# A nanobody interface on a DUF2007 domain

The surface that the nanobody covers combines a largely hydrophobic helix, the polar loop that follows it, and a strand near the end of the target chain. The target is a DUF2007 domain-containing protein from Virgibacillus, possibly a single domain of it.

Target sequence: MEKVKKMDAYYRTESNAESAKAKLETLKVEKVLVERVPDSSRNGLMEVIKNMFTDDTKDHHHDPQILHVEVADEDFAEANKIVQESEGFISKE

Starting nanobody: DVQLQESGGGLVQAGGSLRLSCAASGSISFLNFVGWWRQAPGKEREFVARISKYGNIKLADSVKGRFTISIDSAENTLALQMNRLKPEDTAVYYCFALRGFLYWGQGTQVTVSS

Backbone model:
């Protein structure tokens, strides 16, 4: 069985996350899932991320997304490149 | 990789002030976001403040009017000026930086006595 590596990437908008998902799906992936960062959470990291990407001085809010990726080990470096080039970032928890 | 080192923590009486500093291994002006979060014993991480590479500042409601975040480009440091400190501000304070990854330091303890 081929080894996979996992990463969670965070995006400021759903549009950016879905674009990154489409690019990642050209790799050997077992999972590429976009989900919304919850409005409230006992996960303190999620609250920090939510606050990082929201701006109190504007009437609209970005809707931060989590992109869950499981990708073949051989493609992990390319997956990281796609995330960085698509305005995403990775948590190293 | 971005390496971060906090300093300036300590023990202070309520109503007092402290200034925290965060040194970064690369040019701080190129980071997408830099900021502070804190964690008190038995509690989750709490957002404190951040500044974007374009200078946009956000502060948590609990610290607005008391804390100021700034960047010193010449010293390549991020600062948090904390005034009118309360016992509720007692926590380990971490700076964070965002550039492809979310990095943070080892933290500096702030203790506010009543």
């Amino acid at each position: 069985m081929e080894k996979v590596k996992k990463m969670d990437a965070y995006y400021r908008t759903e549009s950016n996350a879905e674009s990154a998902k489409a690019k990642l799906e050209t790799l050997k992936v077992e999972k590429v899932l976009v989900e919304r960062v919850p409005d409230s959470s006992r996960n303190g990291l999620m609250e920090v991320i939510k606050n990082m990407f929201t701006d109190d001085t504007k009437d609209h809010h970005h809707d931060p997304q989590i992109l869950h990726v499981e990708v073949a080990d051989e493609d992990f470096a390319e997956a990281n490149k796609i995330v960085q080039e698509s305005e995403g970032f990775i948590s190293k928890e | 990789d971005v390496q971060l080192q906090e300093s300036g923590g300590g023990l202070v009486q309520a109503g007092g002030s402290l200034r925290l500093s965060c040194a970064a291994s690369g040019s701080i002006s190129f980071l997408n976001f830099v900021g502070w979060w804190r964690q008190a014993p038995g509690k989750e991480r709490e957002f404190v403040a951040r500044i974007s590479k374009y200078g946009n500042i956000k502060l948590a409601d609990s610290v607005k009017g008391r804390f100021t975040i700034s960047i010193d480009s010449a010293e390549n440091t991020l600062a948090l000026q904390m005034n009118r400190l309360k016992p509720e501000d007692t926590a380990v304070y971490y700076c964070f930086a965002l550039r492809g990854f979310l990095y943070w330091g080892q933290g500096t303890q702030v203790t506010v006595s009543s």

All structures and binding effects described here come from computation, not from laboratory measurement. Numbering runs sequentially along each chain and follows no antibody scheme.

At the start, the binder's CDR1 and CDR3 meet target Met52 and Phe53, CDR2 hydrogen-bonds around target Asn51 and Thr54, and CDR3 runs along the target strand at Phe89 and Ile90. Each trial makes three substitutions in the binder and is compared with the template, the best design so far. Because the substitutions come together, explanations for any one of them are inferences.

## CDR3 and the target strand

In trial 1, binding under Phe96 to Val, Gly100 to Trp and Leu102 to Trp is predicted to be severely impaired. Phe96 and Leu102 both rest on target Met52 in the template, whereas Gly100 only grazes the strand. The variant has no reliable placement; shrinking one partner of target Met52 while enlarging another may spoil the fit.

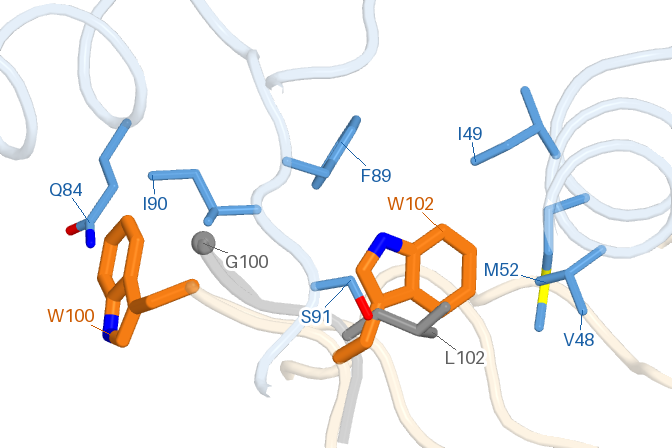
Leu102 to Trp and Gly100 to Trp near target Met52, Gln84 and Ile90, with old side chains gray, new ones orange and target residues blue. Dashes in these pictures mark polar contacts in a single prediction; the text follows the consensus of the predictions, so the two can differ.

Trial 2 introduces Phe96 to Tyr, Leu98 to Val and Phe101 to Tyr, which are expected to make the nanobody bind worse. The original residues cover target Met52, Phe53, Phe89, Ile90 and Lys92. The new arrangement is uncertain, but added hydroxyls and a shorter side chain could suit this mostly nonpolar surface poorly.

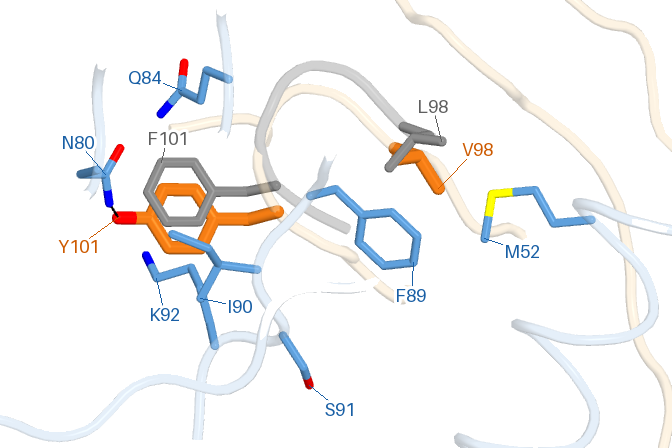
Phe101 to Tyr and Leu98 to Val near target Met52, Phe89, Ile90 and Lys92.

Should Tyr54 to Asp, Gly100 to Phe and Phe101 to Val be adopted, as in trial 3, the target is predicted to be held more tightly. Phe100 lies against target Val83, Gln84, Gly88, Phe89 and Ile90 and forms a backbone hydrogen bond with Ile90, plausibly filling space that glycine leaves empty. Val101 still reaches target Ile90 and Lys92, and neither residue at CDR2 position 54 makes a lasting contact. Despite a few contacts lost elsewhere, this design becomes the template.

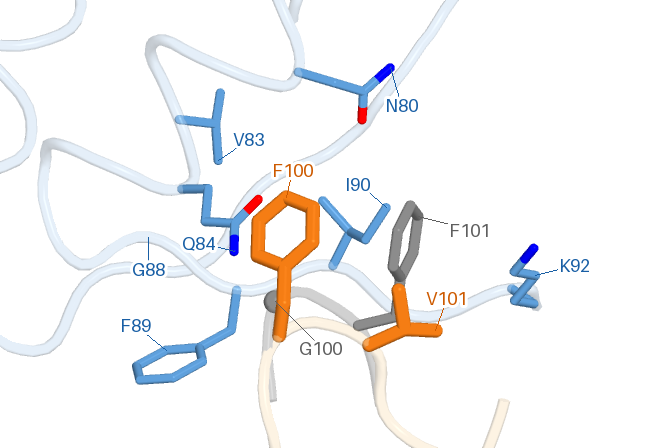
Gly100 to Phe and Phe101 to Val beside target Val83, Gln84, Phe89, Ile90 and Lys92.

## The target helix and its flanking sites

In trial 4, the form carrying Phe33 to Tyr, Leu98 to Lys and Leu102 to Ile is predicted to grip far less tightly. All three original residues touch target Met52. No dependable complex emerges, perhaps because lysine brings a charge among nonpolar side chains.

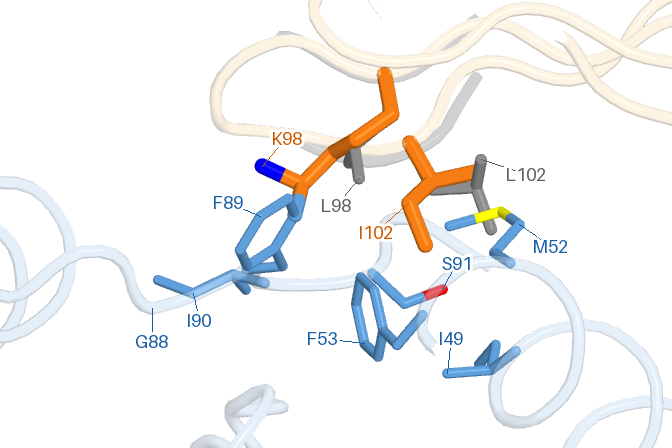
Leu102 to Ile and Leu98 to Lys near target Met52, Phe53 and Phe89.

Computed affinity following Lys58 to Tyr, Phe100 to Ser and Tyr103 to Leu turns out lower in trial 5. Tyr58 stays against target Asn51 and Thr54 but lacks the lysine's hydrogen bonds. Ser100 keeps the backbone bond, yet its side chain meets only target Gln84. These losses apparently outweigh the closer contact of Leu103 with target Lys92.

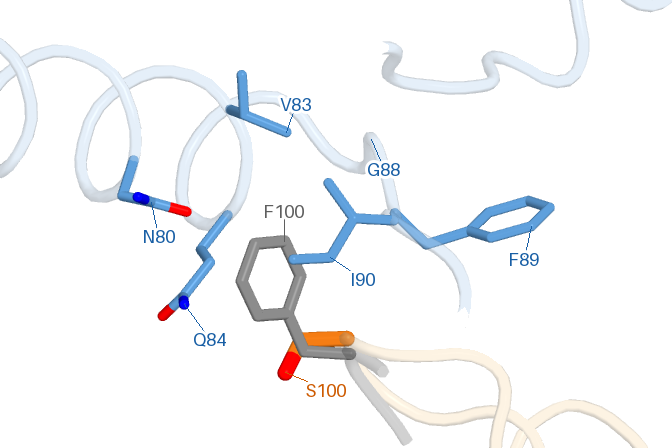
Phe100 to Ser beside target Val83, Gln84, Phe89 and Ile90.

In trial 6, modelled binding under Phe33 to Lys, Leu98 to Phe and Tyr103 to Leu is greatly impaired. Phe33 and Leu98 share target Met52 and Phe53 in the template. Charge at one position and bulk at the other may disturb this cluster, although the variant's geometry is unresolved.

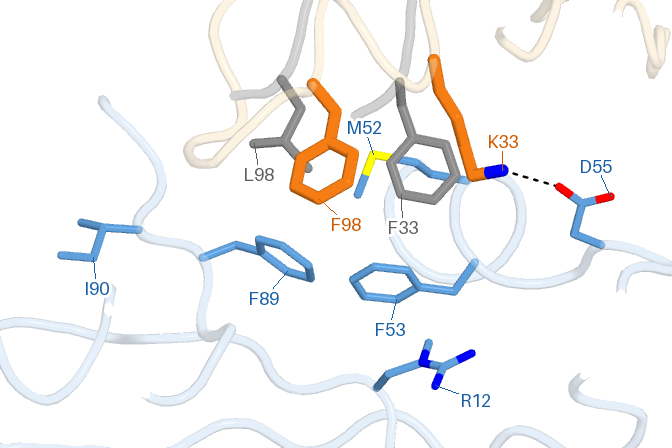
Leu98 to Phe and Phe33 to Lys near target Met52, Phe53 and Phe89.

Trial 7 combines Phe33 to Ser, Arg50 to Tyr and Phe100 to Asn, which are predicted to make the nanobody bind much worse. No trustworthy structure results. Two rings that cover target surface give way to small polar groups, and tyrosine cannot reproduce the salt bridge from Arg50 to target Asp55.

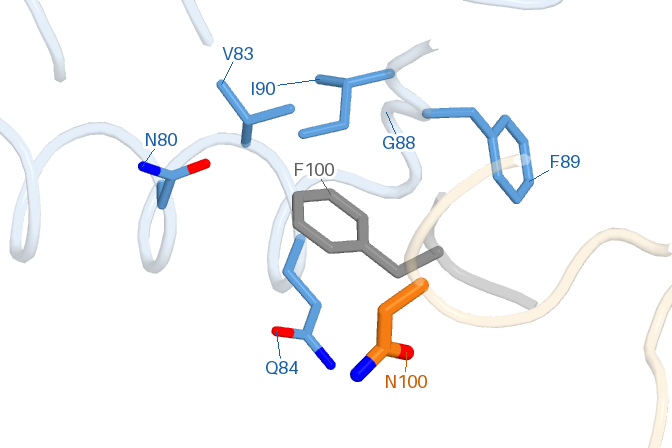
Phe100 to Asn, laid onto the template's pose, near target Gln84, Phe89 and Ile90.

With Phe33 to Gly, Lys58 to Glu and Val101 to Ala in trial 8, the target is expected to be held far more weakly. The model leaves the binding mode unsettled. Glycine and alanine remove nonpolar bulk, while Glu58 would put a negative charge near target Asp55 and the backbone carbonyls that accept hydrogen bonds from lysine.

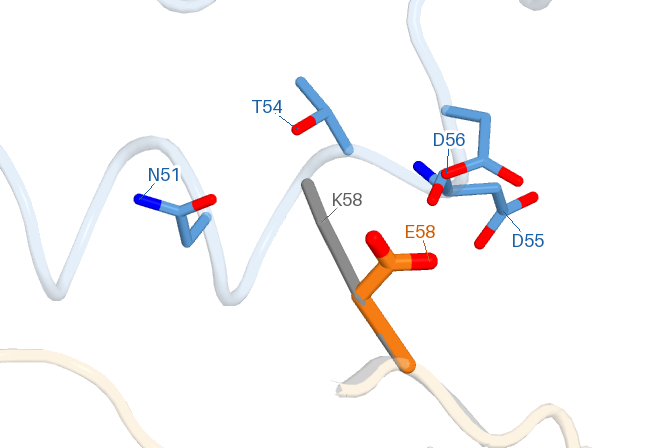
Lys58 to Glu, laid onto the template's pose, near target Asn51, Thr54, Asp55 and Asp56.

## The CDR3 margin and the CDR2 polar contacts

In trial 9, the form with Arg99 to Phe, Val101 to Ile and Tyr103 to Gln is predicted to grip about as tightly as the template. Position 99 remains peripheral, Ile101 keeps the contacts with target Ile90 and Lys92, and Gln103 settles against that same lysine. These positions seem tolerant, and the template is retained.

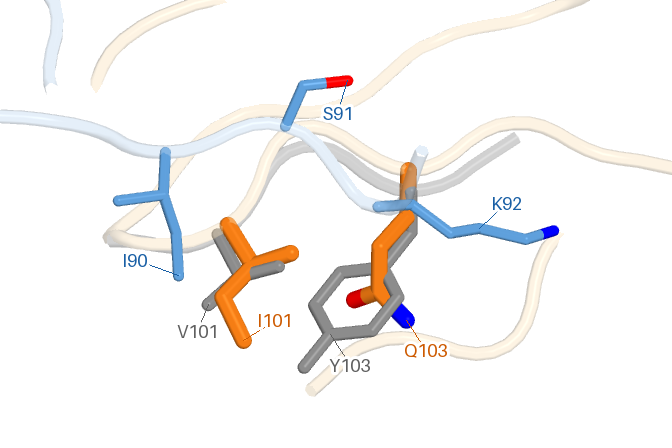
Val101 to Ile and Tyr103 to Gln along target Ile90, Ser91 and Lys92.

Predicted affinity following Asn32 to Asp, Arg50 to Ser and Leu102 to Arg is far lower in trial 10. In the template, these positions meet target Phe89, Asp55 and Met52, respectively. The variant cannot be placed with confidence, but serine forfeits the salt bridge and arginine would bring charge into a nonpolar site.

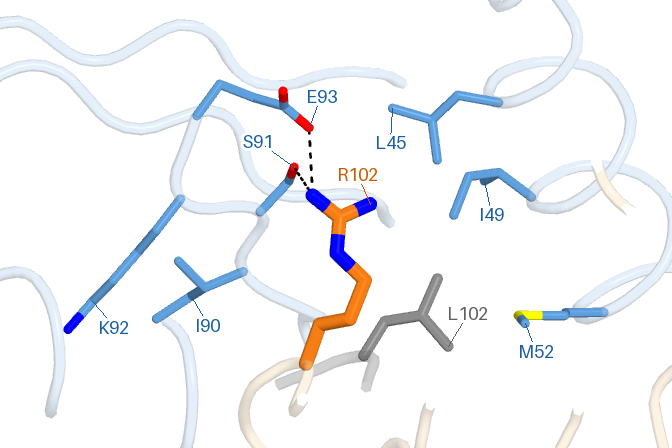
Leu102 to Arg near target Ile49, Met52, Ile90 and Ser91.

In trial 11, binding under Arg50 to Ser, Arg99 to Leu and Phe100 to Gly is predicted to be impaired. Ser50 and Leu99 make no persistent contact, so the bonds from Arg50 to target Met52, Thr54 and Asp55 disappear. Gly100 retains only the backbone bond to target Ile90, which suggests that strand pairing cannot make up for the missing side chains.

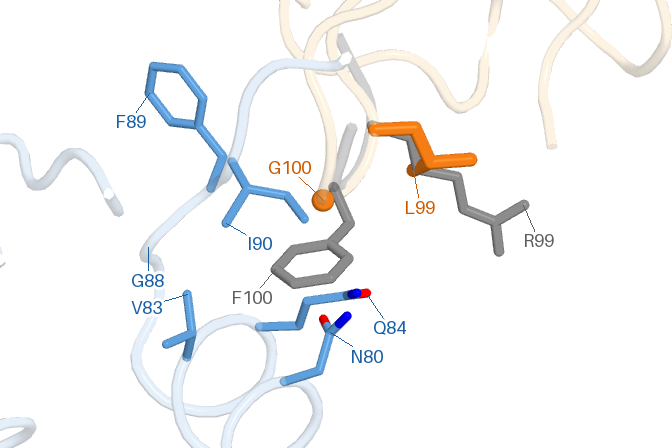
Phe100 to Gly and Arg99 to Leu near target Gln84, Phe89 and Ile90.

Trial 12 makes Lys58 to Arg, Phe96 to Met and Phe100 to Ile, which are expected to make the nanobody bind much worse. Charge and hydrophobicity are conserved, so shape may matter against target Asn51, Met52 and the strand. Without a credible complex, the contacts cannot explain the loss.

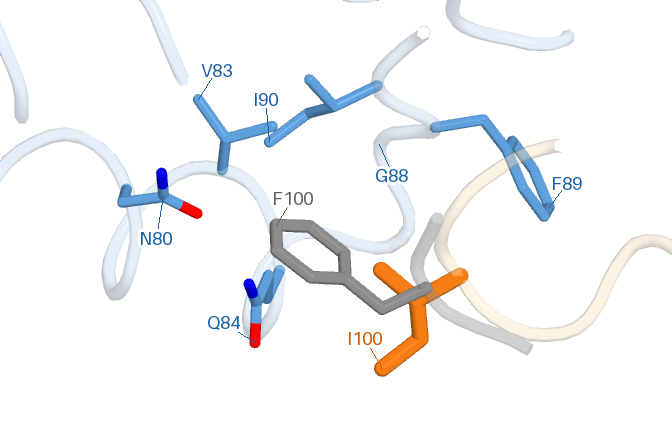
Phe100 to Ile near target Val83, Gln84, Phe89 and Ile90.

Should Asn32 to Phe, Arg50 to Tyr and Lys58 to Tyr be adopted, as in trial 13, the predicted hold on the target is far weaker. The variant finds no well-defined position. It lacks both positive groups that bond to the target between Asn51 and Asp55, and rigid rings are probably poor replacements.

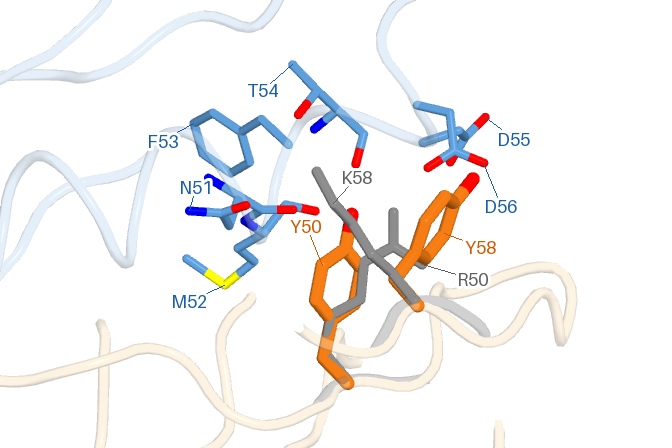
Lys58 to Tyr and Arg50 to Tyr, laid onto the template's pose, near target Asn51, Thr54 and Asp55.

## CDR1 and the neighbouring loops

In trial 14, the form bearing Phe33 to Leu, Arg50 to Lys and Phe100 to Tyr is modelled as gripping less tightly. Lys50 preserves the salt bridge and backbone bonds, but Leu33 loses target Phe53, and the Tyr100 side chain meets only target Gln84. Reduced packing is a likely cause, along with loosened contacts between Lys58 and target Asn51.

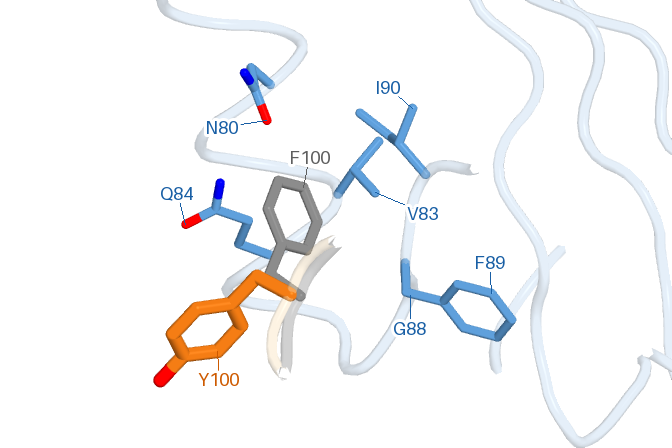
Phe100 to Tyr beside target Val83, Gln84, Phe89 and Ile90.

Computed affinity following Asn32 to Leu, Arg99 to Trp and Leu102 to Glu turns out far lower in trial 15. Leu32 shifts from target Phe89 to Glu87, and Trp99 reaches target Gln84. Glu102 gives up target Met52 and the backbone bond to Ile90, instead meeting Phe89 and Lys92. Framework Arg45 also loses its salt bridge to target Glu93, suggesting a wider rearrangement.

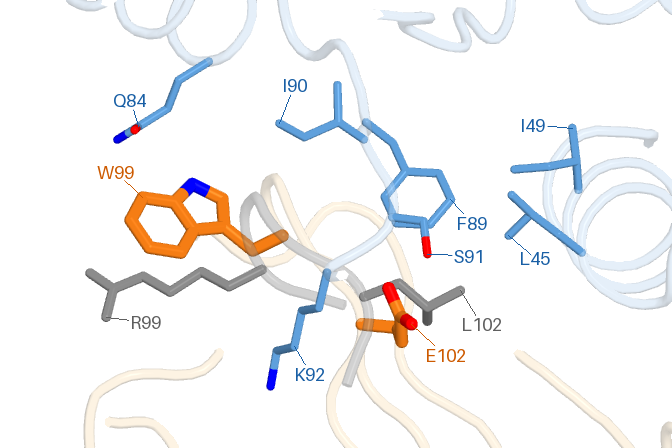
Leu102 to Glu and Arg99 to Trp near target Gln84, Phe89, Ile90 and Lys92.

In trial 16, predicted binding under Phe33 to Arg, Phe96 to Trp and Phe100 to His is severely impaired. The resulting complex is too uncertain to interpret. Arginine would face target Met52 and Phe53, tryptophan may crowd the same methionine, and histidine offers the strand a more polar ring.

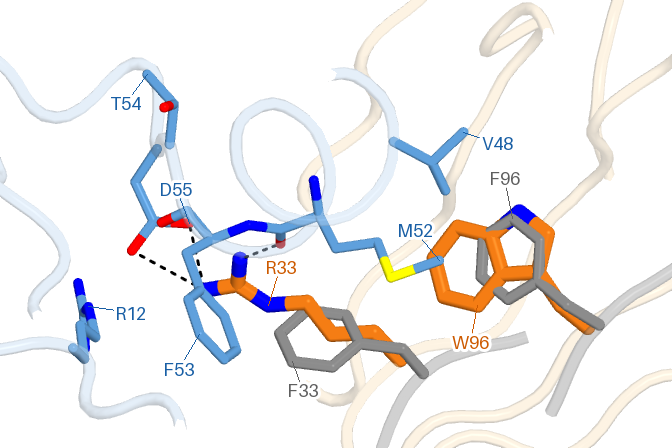
Phe33 to Arg and Phe96 to Trp near target Arg12, Val48, Met52 and Phe53.

Trial 17 brings Asn32 to Asp, Phe33 to Met and Tyr103 to Leu, which are predicted to make the nanobody bind better. Flexible Met33 keeps both target Met52 and Phe53, and Leu103 rests against target Lys92. Asp32 leaves target Phe89 and brushes Arg12, whose charge may favor it. Leu102 gains target Ile49 and Phe89, although Leu98 loses Met52, Phe100 loses Phe89 and Arg50 loses Thr54. Asp32 and Leu103 also appear in poorer variants, so the benefit depends on their context. This design becomes the template.

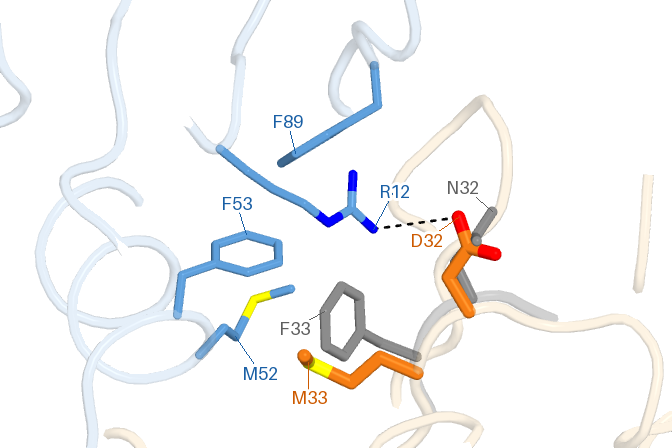
Phe33 to Met and Asn32 to Asp near target Arg12, Met52, Phe53 and Phe89.

With Arg50 to Tyr, Leu98 to Met and Leu102 to Thr in trial 18, the target is expected to be held far more weakly. No convincing arrangement is found. The salt bridge to target Asp55 is forfeited, the contact at target Phe53 may change, and threonine is probably too short and polar to span target Ile49, Met52 and Phe89.

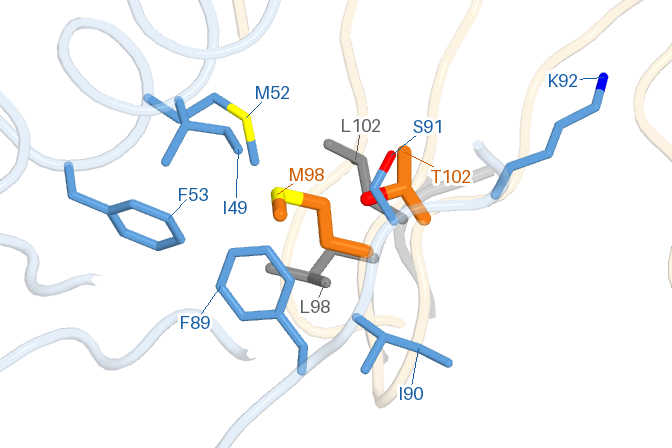
Leu102 to Thr and Leu98 to Met, laid onto the template's pose, near target Ile49, Met52, Phe53 and Phe89.

## The assembled interface

The best design is that of trial 17, which carries Asn32 to Asp, Phe33 to Met, Tyr54 to Asp, Gly100 to Phe, Phe101 to Val and Tyr103 to Leu. It is predicted to bind far better than the starting nanobody, with moderate confidence in the modelled interface. In this complex, Asp54 also hydrogen-bonds to target His60.

Final nanobody: DVQLQESGGGLVQAGGSLRLSCAASGSISFLDMVGWWRQAPGKEREFVARISKDGNIKLADSVKGRFTISIDSAENTLALQMNRLKPEDTAVYYCFALRFVLLWGQGTQVTVSS

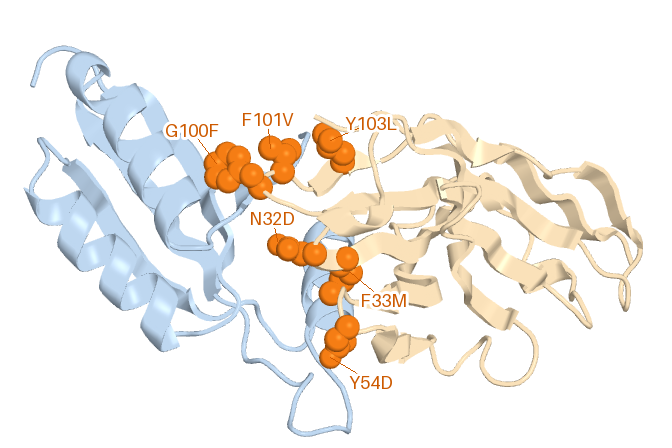
The whole final complex, with the target pale blue, the binder pale orange and side chains that differ from the start as orange spheres.

The predictions favor a nonpolar cover over target Met52, Phe53 and Phe89, supplied by Met or Phe at binder position 33, Phe96, Leu98 and Leu102. Along the target strand, they favor Phe100 beside target Gln84, with backbone pairing to target Ile90 and Lys92. The polar loop appears to want the positive hydrogen-bond donors Arg50 and Lys58, while framework Trp37, Phe47 and Arg45 support the interface at target Val48 and Glu93. Binder positions 99, 101 and 103 allow more latitude.

The changes to avoid, as far as these combined substitutions show, are charged or small polar residues in the nonpolar cluster, loss of positive charge at binder positions 50 and 58, and replacement of Phe96, Leu98, Phe100 or Leu102, even by close chemical relatives.